# Substitutions in a minibinder against D,D-heptose 1,7-bisphosphate phosphatase

The starting design was a 68-residue minibinder with no reliable placement on its target, D,D-heptose 1,7-bisphosphate phosphatase from Bacteroidota. All structures and changes in binding were computed, not measured. Each mutant was compared with the parent sequence, meaning the best design up to that point.

Target: MIPAFLKQINNTWTLFLDRDGVINKQIIGGYVSTPEECEFLPGVLDSLVFFSSIFKRIIVITNQQGVGIGIMTEADLTIVHNHMIEVINKVGSNLDAIYYCTDRAETLDNCRKPSPFMAQKAIFDFPDIDLAKSIMVGDSLCDIEFGNNTGMKTIFTGSDYVDNQAASMADFKVKSLFELKTIIEKL

Starting design: MTLDELIERLARAETLDEARAALEAIAEAGGLKHARWHALRKDEDGRLVPSFYFYYDGKLERFDIRPR

Structure prediction before any mutation:
């Protein structure tokens, strides 16, 4: 069951990625607040090199409430994101933008996924984005709902920790970005 | 406060913290909604710039912090 949209990917498509649990290892019960805490998941850097050769652009969409609750500063988050971009650039890939929301989950009218606010900013910055030719990859329900709310194709990367609702709502499921790369390479 | 006055205050910001403080002060005084920012974006010259977003009078606006 390889969905048809994976065969349609080309340089008119935009890849949207969650950060924690998709690009870097998630800290259970905590937040990535320093470059030392940012551990790339296996095969992700190689996968980003491959994705940069087939997608028009790669954009990160991330909820970062650690800033809103005071665990880290926005300057701390910027240092982490600069580090991630530096490592990604050094392997020959790139990120075209990182959009983040620092709101706490309970803030009314917050910018967090599944709200479409970060996608609206991406379209403002990159007006040629066609959301129907876009893929949102995430490891949680909010990512899949975000992709569905904005009209993207959705890929769920959950593994042993099953979110049954996210898995049933997504257009496709893989265990990792590396598995996604492996699948797309053979098409 | 007018959009031009907002832009002028933001234009004087030289750091991310200064820009954030200006946006937050304006949001408190003027009822700004969804004043948000992101860390890094490629501009038209290929340079990575911090950018801030806010809604003013129903319109989405962006302000970039550019190195000198």
């Amino acid at each position: 069951m390889i969905p048809a949209f994976l065969k349609q990917i080309n340089n008119t498509w935009t890849l949207f990625l969650d950060r924690d649990g998709v690009i870097n290892k998630q800290i259970i019960g905590g937040y990535v607040s320093t470059p030392e805490e940012c551990e790339f998941l296996p095969g992700v850097l190689d996968s980003l090199v491959f994705f940069s050769s087939i997608f028009k652009r790669i954009i990160v969409i991330t909820n970062q409430q650690g800033v809103g609750i005071g665990i880290m500063t926005e300057a701390d988050l910027t240092i982490v994101h600069n580090h991630m971009i530096e490592v990604i650039n050094k392997v020959g890939s790139n990120l075209d933008a990182i959009y983040y929301c620092t709101d706490r989950a309970e803030t009314l009218d917050n910018c967090r996924k599944p709200s479409p606010f970060m996608a609206q900013k991406a379209i403002f910055d990159f007006p040629d984005i066609d959301l129907a030719k876009s893929i949102m990859v995430g490891d949680s329900l909010c990512d899949i709902e975000f992709g569905n709310n904005t009209g993207m194709k959705t890929i769920f990367t959950g593994s042993d920790y099953v979110d049954n609702q996210a898995a049933s709502m997504a257009d496709f499921k893989v265990k990792s970005l590396f598995e996604l790369k492996t699948i797309i390479e053979k098409l | 406060m007018t959009l031009d006055e907002l832009i002028e205050r933001l234009a004087r910001a030289e750091t991310l913290d200064e820009a954030r403080a200006a946006l937050e002060a304006i949001a408190e005084a003027g009822g700004l909604k969804h004043a948000r920012w992101h860390a890094l974006r490629k501009d038209e010259d290929g340079r990575l710039v911090p950018s801030f977003y806010f809604y003013y009078d129903g319109k989405l606006e962006r302000f970039d912090i550019r190195p000198r």

## L48I and R62E

Binder Leu48 (second strand) and Arg62 (third strand) had no definable contacts. Once L48I and R62E were made, the predicted interaction was undermined. This mutant could not be placed reliably either, leaving the decline unexplained.

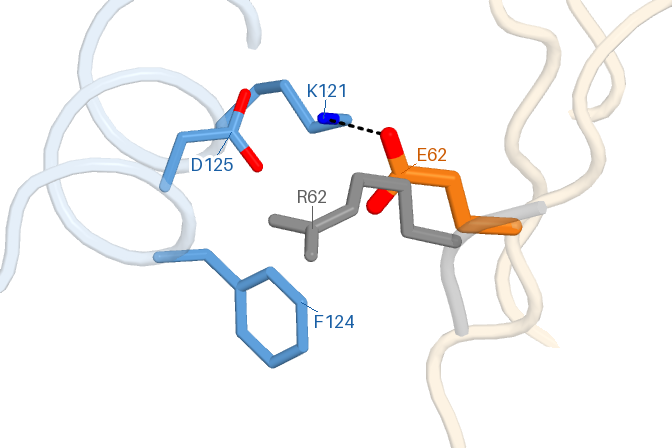
R62E near target Lys121, Phe124 and Asp125, with the old side chain gray, the new orange and target residues blue. Only one of the repeated predictions is pictured each time, with dashes for its possible hydrogen bonds; the discussion ignores those that don't recur across predictions.

## H34N and Y53M

Binder His34 (loop) and Tyr53 (second strand) likewise lacked established partners. With H34N and Y53M, the mutant was a looser predicted binder than the parent sequence. Its position remained uncertain, so contacts offered no explanation.

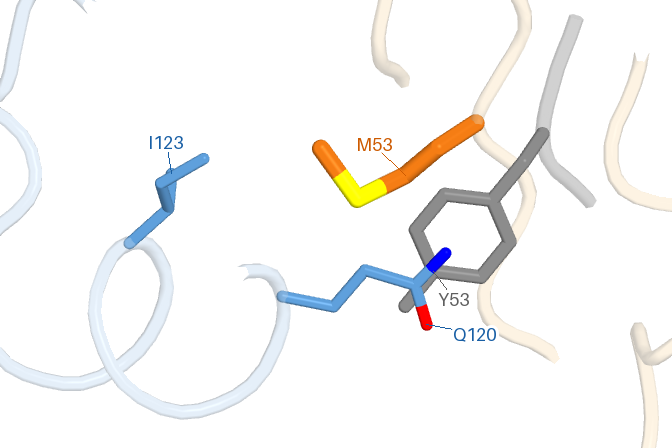
Y53M near target Gln120 and Ile123, with the old binder superposed on the new pose.

## H38A and L48F

The binder was altered at His38 (first strand) and Leu48, neither with known contacts. Its predicted grip tightened, and the mutant became the parent sequence.

A defined pose emerged. Binder Ala38 lay against target Tyr100 and hydrogen-bonded to it backbone to backbone, while binder Phe48 met target Ile85, Leu95 and Asp96. A small side chain may have let the strands approach while the ring covered nonpolar surface, but neither effect was isolated.

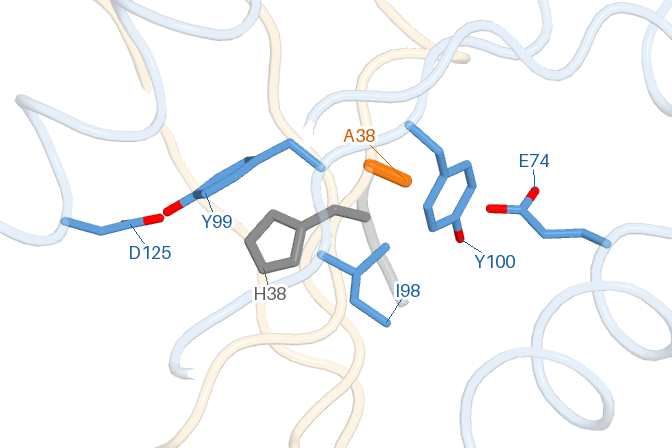
H38A with target Glu74, Ile98, Tyr99, Tyr100 and Asp125.

## F48H and Y53W

Binder Phe48 touched target Ile85, Leu95 and Asp96, while binder Tyr53 lay against target Tyr99, Lys121 and Asp125, hydrogen-bonding to the last. Modelling suggested that F48H with Y53W hindered recognition. The pose became uncertain, perhaps because histidine was too polar for its site or because tryptophan was bulkier and lacked the hydroxyl.

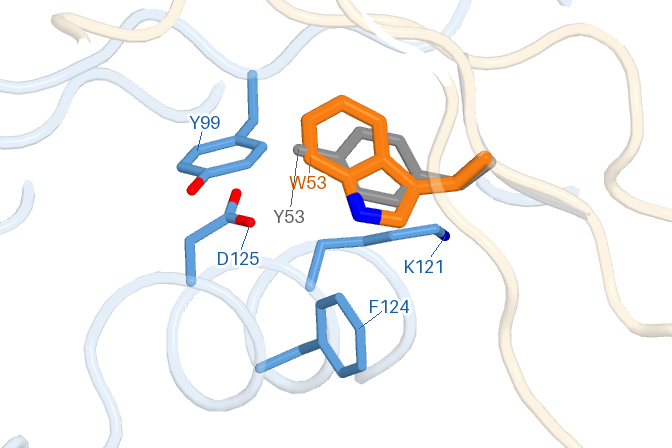
Y53W with target Tyr99, Lys121, Phe124 and Asp125.

## Y53L and L60D

Binder Tyr53 hydrogen-bonded to target Asp125, and binder Leu60 (third strand) rested against target Lys121 and Phe124. Introducing Y53L and L60D sharply lowered predicted binding. No dependable pose remained. Leucine could not supply the side-chain hydrogen bond, and aspartate probably suited the neighboring aromatic ring poorly.

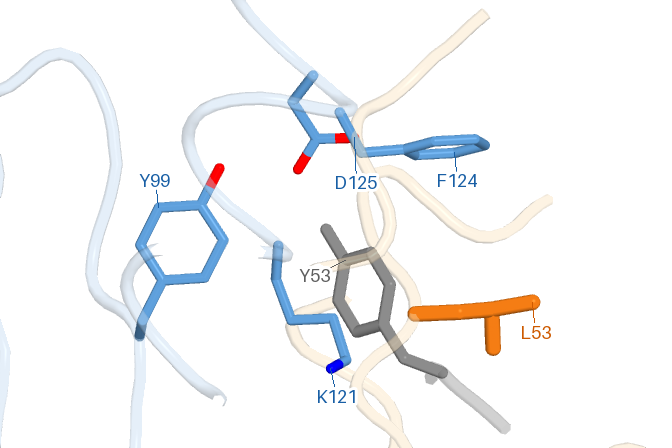
Y53L with target Tyr99, Lys121, Phe124 and Asp125, the mutant superposed on the earlier pose.

## L16P and W37D

Binder Leu16 (second helix) made no persistent contact, and binder Trp37 (loop) touched target Cys111, Phe117 and Lys121. With L16P and W37D, the binder was predicted to bind much more strongly, and both were carried forward.

Binder Pro16 reached target Glu74. Binder Asp37 kept tryptophan's partners, formed a salt bridge with target Lys121 and hydrogen-bonded to the backbone of target Met118. Binder Leu40 also gained contact with target Ile85, and binder Tyr55 a hydrogen bond to target Lys121. These gains plausibly outweighed the new proximity of like charges on binder Asp17 and target Glu74.

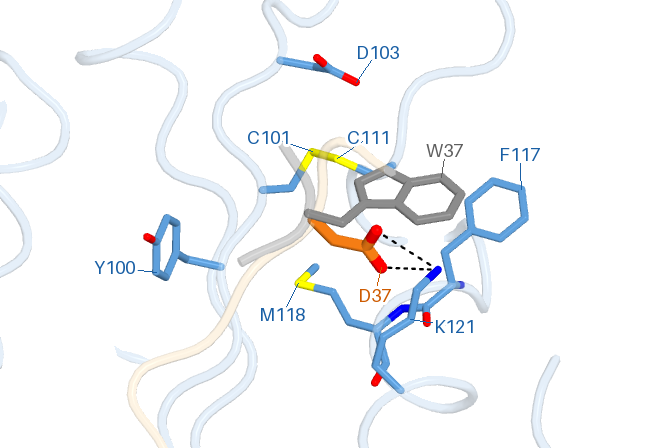
W37D with target Tyr100, Cys111, Phe117, Met118 and Lys121.

## R41K and L60I

Binder Arg41 (first strand) lay against target Ala97 and Asp125, and binder Leu60 against target Lys121 and Phe124. Once R41K and L60I were made, the modelled interaction weakened.

Binder Lys41 added target Phe126, binder Ile60 exchanged target Lys121 for Gln120, and binder Phe52 reached target Glu74. Binder Lys42 lost side contact with target Asp96. These mixed changes gave no clear cause.

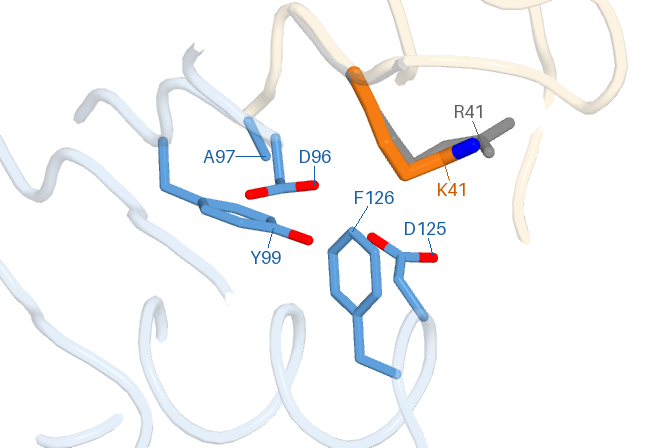
R41K with target Asp96, Ala97, Tyr99, Asp125 and Phe126.

## R36K and L40F

Binder Arg36 (loop) formed a salt bridge with target Asp103. Binder Leu40 (first strand) touched target Thr78, His81 and Ile85 and paired through its backbone with target Ile98. With R36K and L40F, the mutant was a tighter predicted binder and became the parent sequence.

Binder Lys36 touched target Asp103 and Cys111 without the salt bridge. Binder Phe40 kept leucine's contacts and added target Asn82, suggesting a fuller fit against that helix. Binder Asp17 and Phe52 gained contacts with target Glu74, although binder Lys42 and Tyr55 lost interactions. Neither substitution could be credited alone.

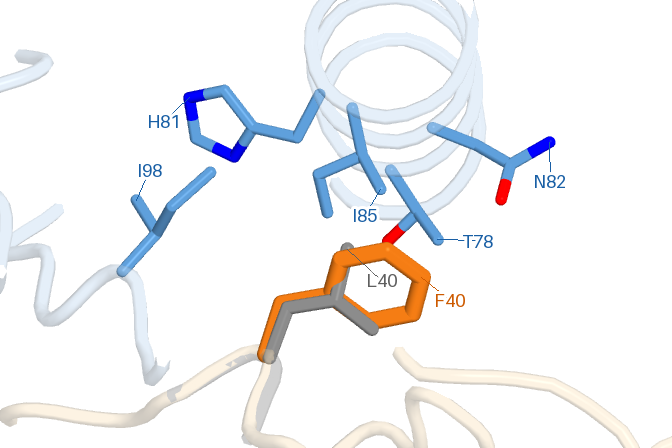
L40F with target Thr78, His81, Asn82, Ile85 and Ile98.

## L60F and F63K

The binder was altered in its third strand at Leu60, which touched target Lys121 and Phe124, and Phe63, which had no lasting contact. Its predicted grip loosened greatly.

Binder Phe60 kept the same partners and Lys63 found none. Small shifts elsewhere, including binder Pro16 leaving target Ala75, did little to explain the drop. The larger ring may have fitted poorly, or lysine may have disturbed the binder's fold.

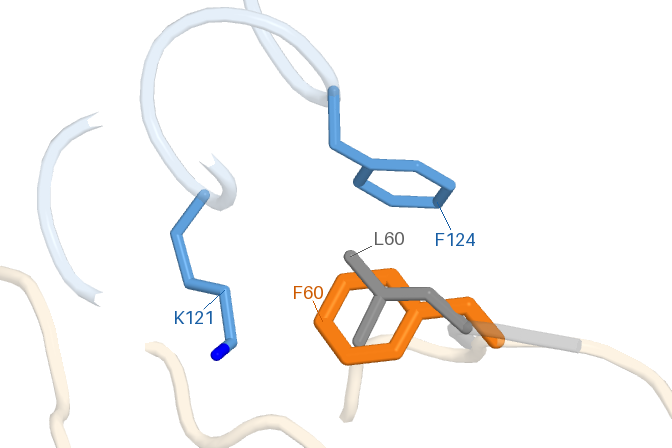
L60F with target Lys121 and Phe124.

## R20E and R41Q

Binder Arg20 (second helix) formed a salt bridge with target Glu74, and binder Arg41 touched target Ala97 and Asp125. Modelling suggested that R20E with R41Q severely hindered recognition. The mutant could no longer be placed reliably. Both substitutions removed positive charge beside target carboxylates, and binder Glu20 probably introduced repulsion.

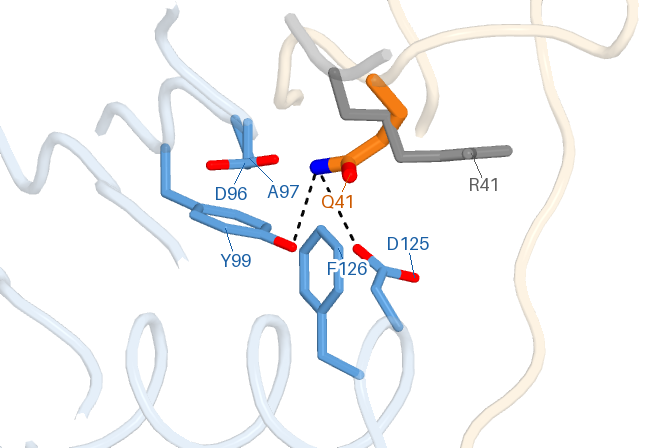
R41Q with target Asp96, Ala97, Tyr99, Asp125 and Phe126.

## F48L and L60M

Binder Phe48 covered target Ile85, Leu95 and Asp96, and binder Leu60 met target Lys121 and Phe124. Introducing F48L and L60M lowered predicted binding substantially.

Binder Met60 kept its partners, but Leu48 no longer reached target Asp96. Binder Lys42 gained a salt bridge to that aspartate, while binder Asp37 lost target Phe117 and its hydrogen bond to target Met118. The smaller side chain at 48 may have let the binder shift.

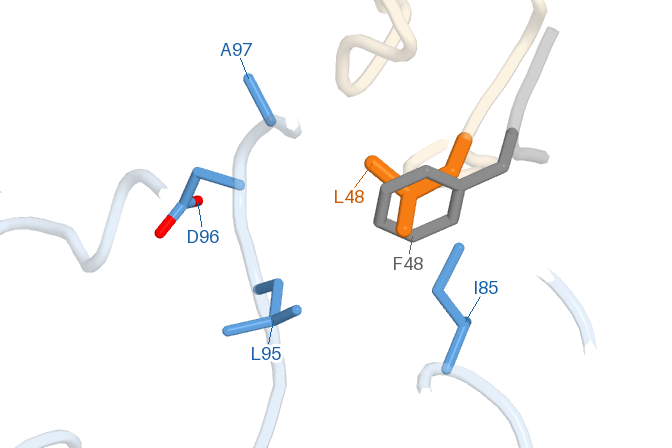
F48L with target Ile85, Leu95, Asp96 and Ala97.

## P16M and A38K

Binder Pro16 touched target Glu74 and Ala75, and binder Ala38 paired with target Tyr100. With P16M and A38K, the binder was expected to bind far less strongly.

Binder Lys38 kept the pairing and reached target Glu74, but binder Met16 lost target Ala75, and binder Asp17 lost its hydrogen bonds to the backbone of both helix residues. The longer side chains may have pushed the two helices apart.

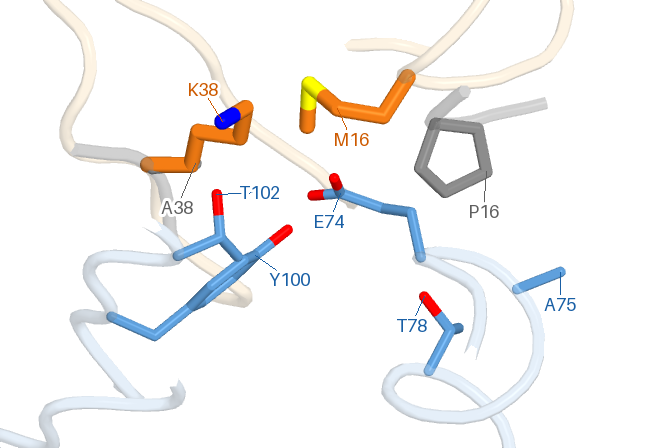
A38K and P16M with target Glu74, Ala75, Thr78, Tyr100 and Thr102.

## A39L and P50G

Binder Ala39 (first strand) sat against target Tyr99, and binder Pro50 (second strand) only grazed target Thr78. Once A39L and P50G were made, the predicted interaction was badly undermined. The pose became unreliable. Leucine may have crowded the paired strands, or glycine may have made the binder too flexible.

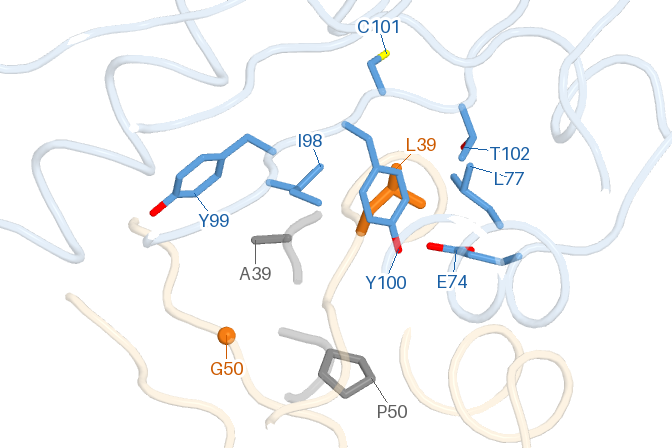
A39L and P50G with target Glu74, Ile98, Tyr99 and Tyr100, the mutant superposed on the earlier pose.

## D37T and F52H

Binder Asp37 bridged to target Lys121 and bonded to the backbone of target Met118, while binder Phe52 (second strand) lay against target Glu74. With D37T and F52H, the mutant was a much looser predicted binder.

Binder Thr37 lost both polar interactions, along with contact with target Cys111 and Phe117. Binder His52 hydrogen-bonded to target Glu74, which apparently could not compensate for the missing carboxylate.

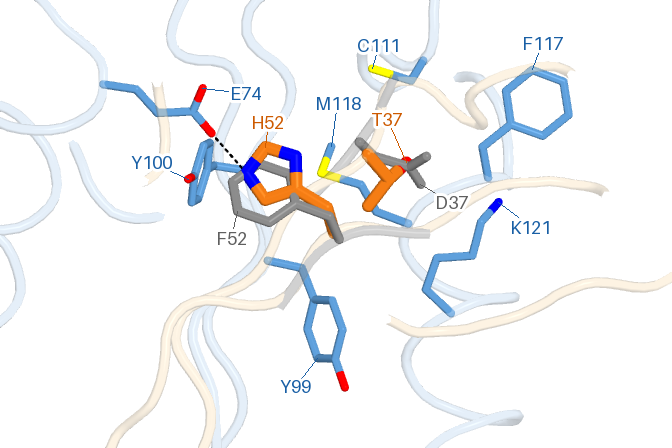
D37T and F52H with target Glu74, Cys111, Phe117, Met118 and Lys121.

## F40Y and F52Y

The binder was altered at Phe40, which lay along target Thr78, His81, Asn82 and Ile85, and Phe52, which touched target Glu74. Its predicted grip loosened markedly.

Binder Tyr40 and Tyr52 hydrogen-bonded to target Asn82 and Glu74, respectively, but Tyr40 lost target His81 and binder Pro16 lost target Ala75. The new bonds may not have repaid the cost of desolvating and accommodating the hydroxyls.

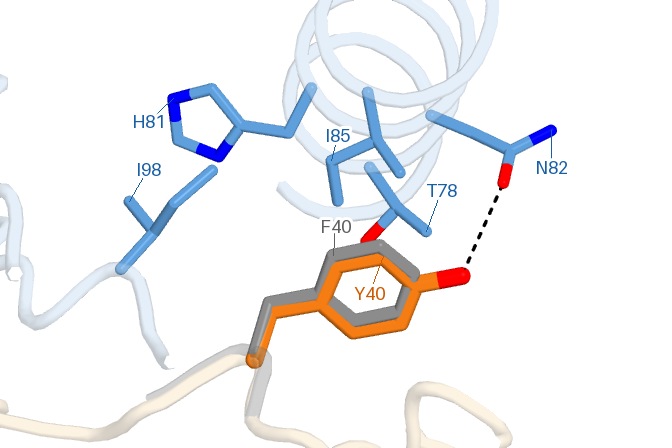
F40Y with target Thr78, His81, Asn82, Ile85 and Ile98.

## The final design and the target's preferences

The best design carried L16P, R36K, W37D, H38A, L40F and L48F. It had a confidently modelled interface and far better predicted binding than the start.

Final design: MTLDELIERLARAETPDEARAALEAIAEAGGLKHAKDAAFRKDEDGRFVPSFYFYYDGKLERFDIRPR

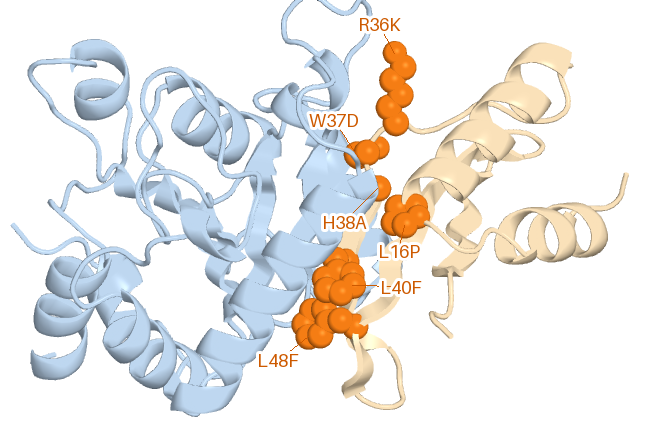
The final complex, with the target pale blue, the binder pale orange and side chains that differ from the start as orange spheres.

Because substitutions came in pairs, preferences at single positions remained inferences. The predictions favored a binder strand whose residues 38, 40 and 42 paired through the backbone with target Tyr100, Ile98 and Asp96. They favored small side chains at binder positions 38 and 39, and phenylalanine at 40 and 48 over the surface around target Ile85.

On one flank, they favored binder Asp37 against target Lys121 and the Met118 backbone, Leu60 against target Phe124, and Tyr53, Arg41 and Arg62 around target Asp125. On the other, binder Pro16, Asp17, Arg20 and Phe52 surrounded target Glu74, with Arg20 supplying the opposite charge.

The predictions disfavored mutants that added bulk at binder positions 38 or 39, removed the charges at 20, 37 or 41, or replaced Tyr53 or Leu60. They also disfavored polar rings at 40, 48 and 52, even where these added hydrogen bonds.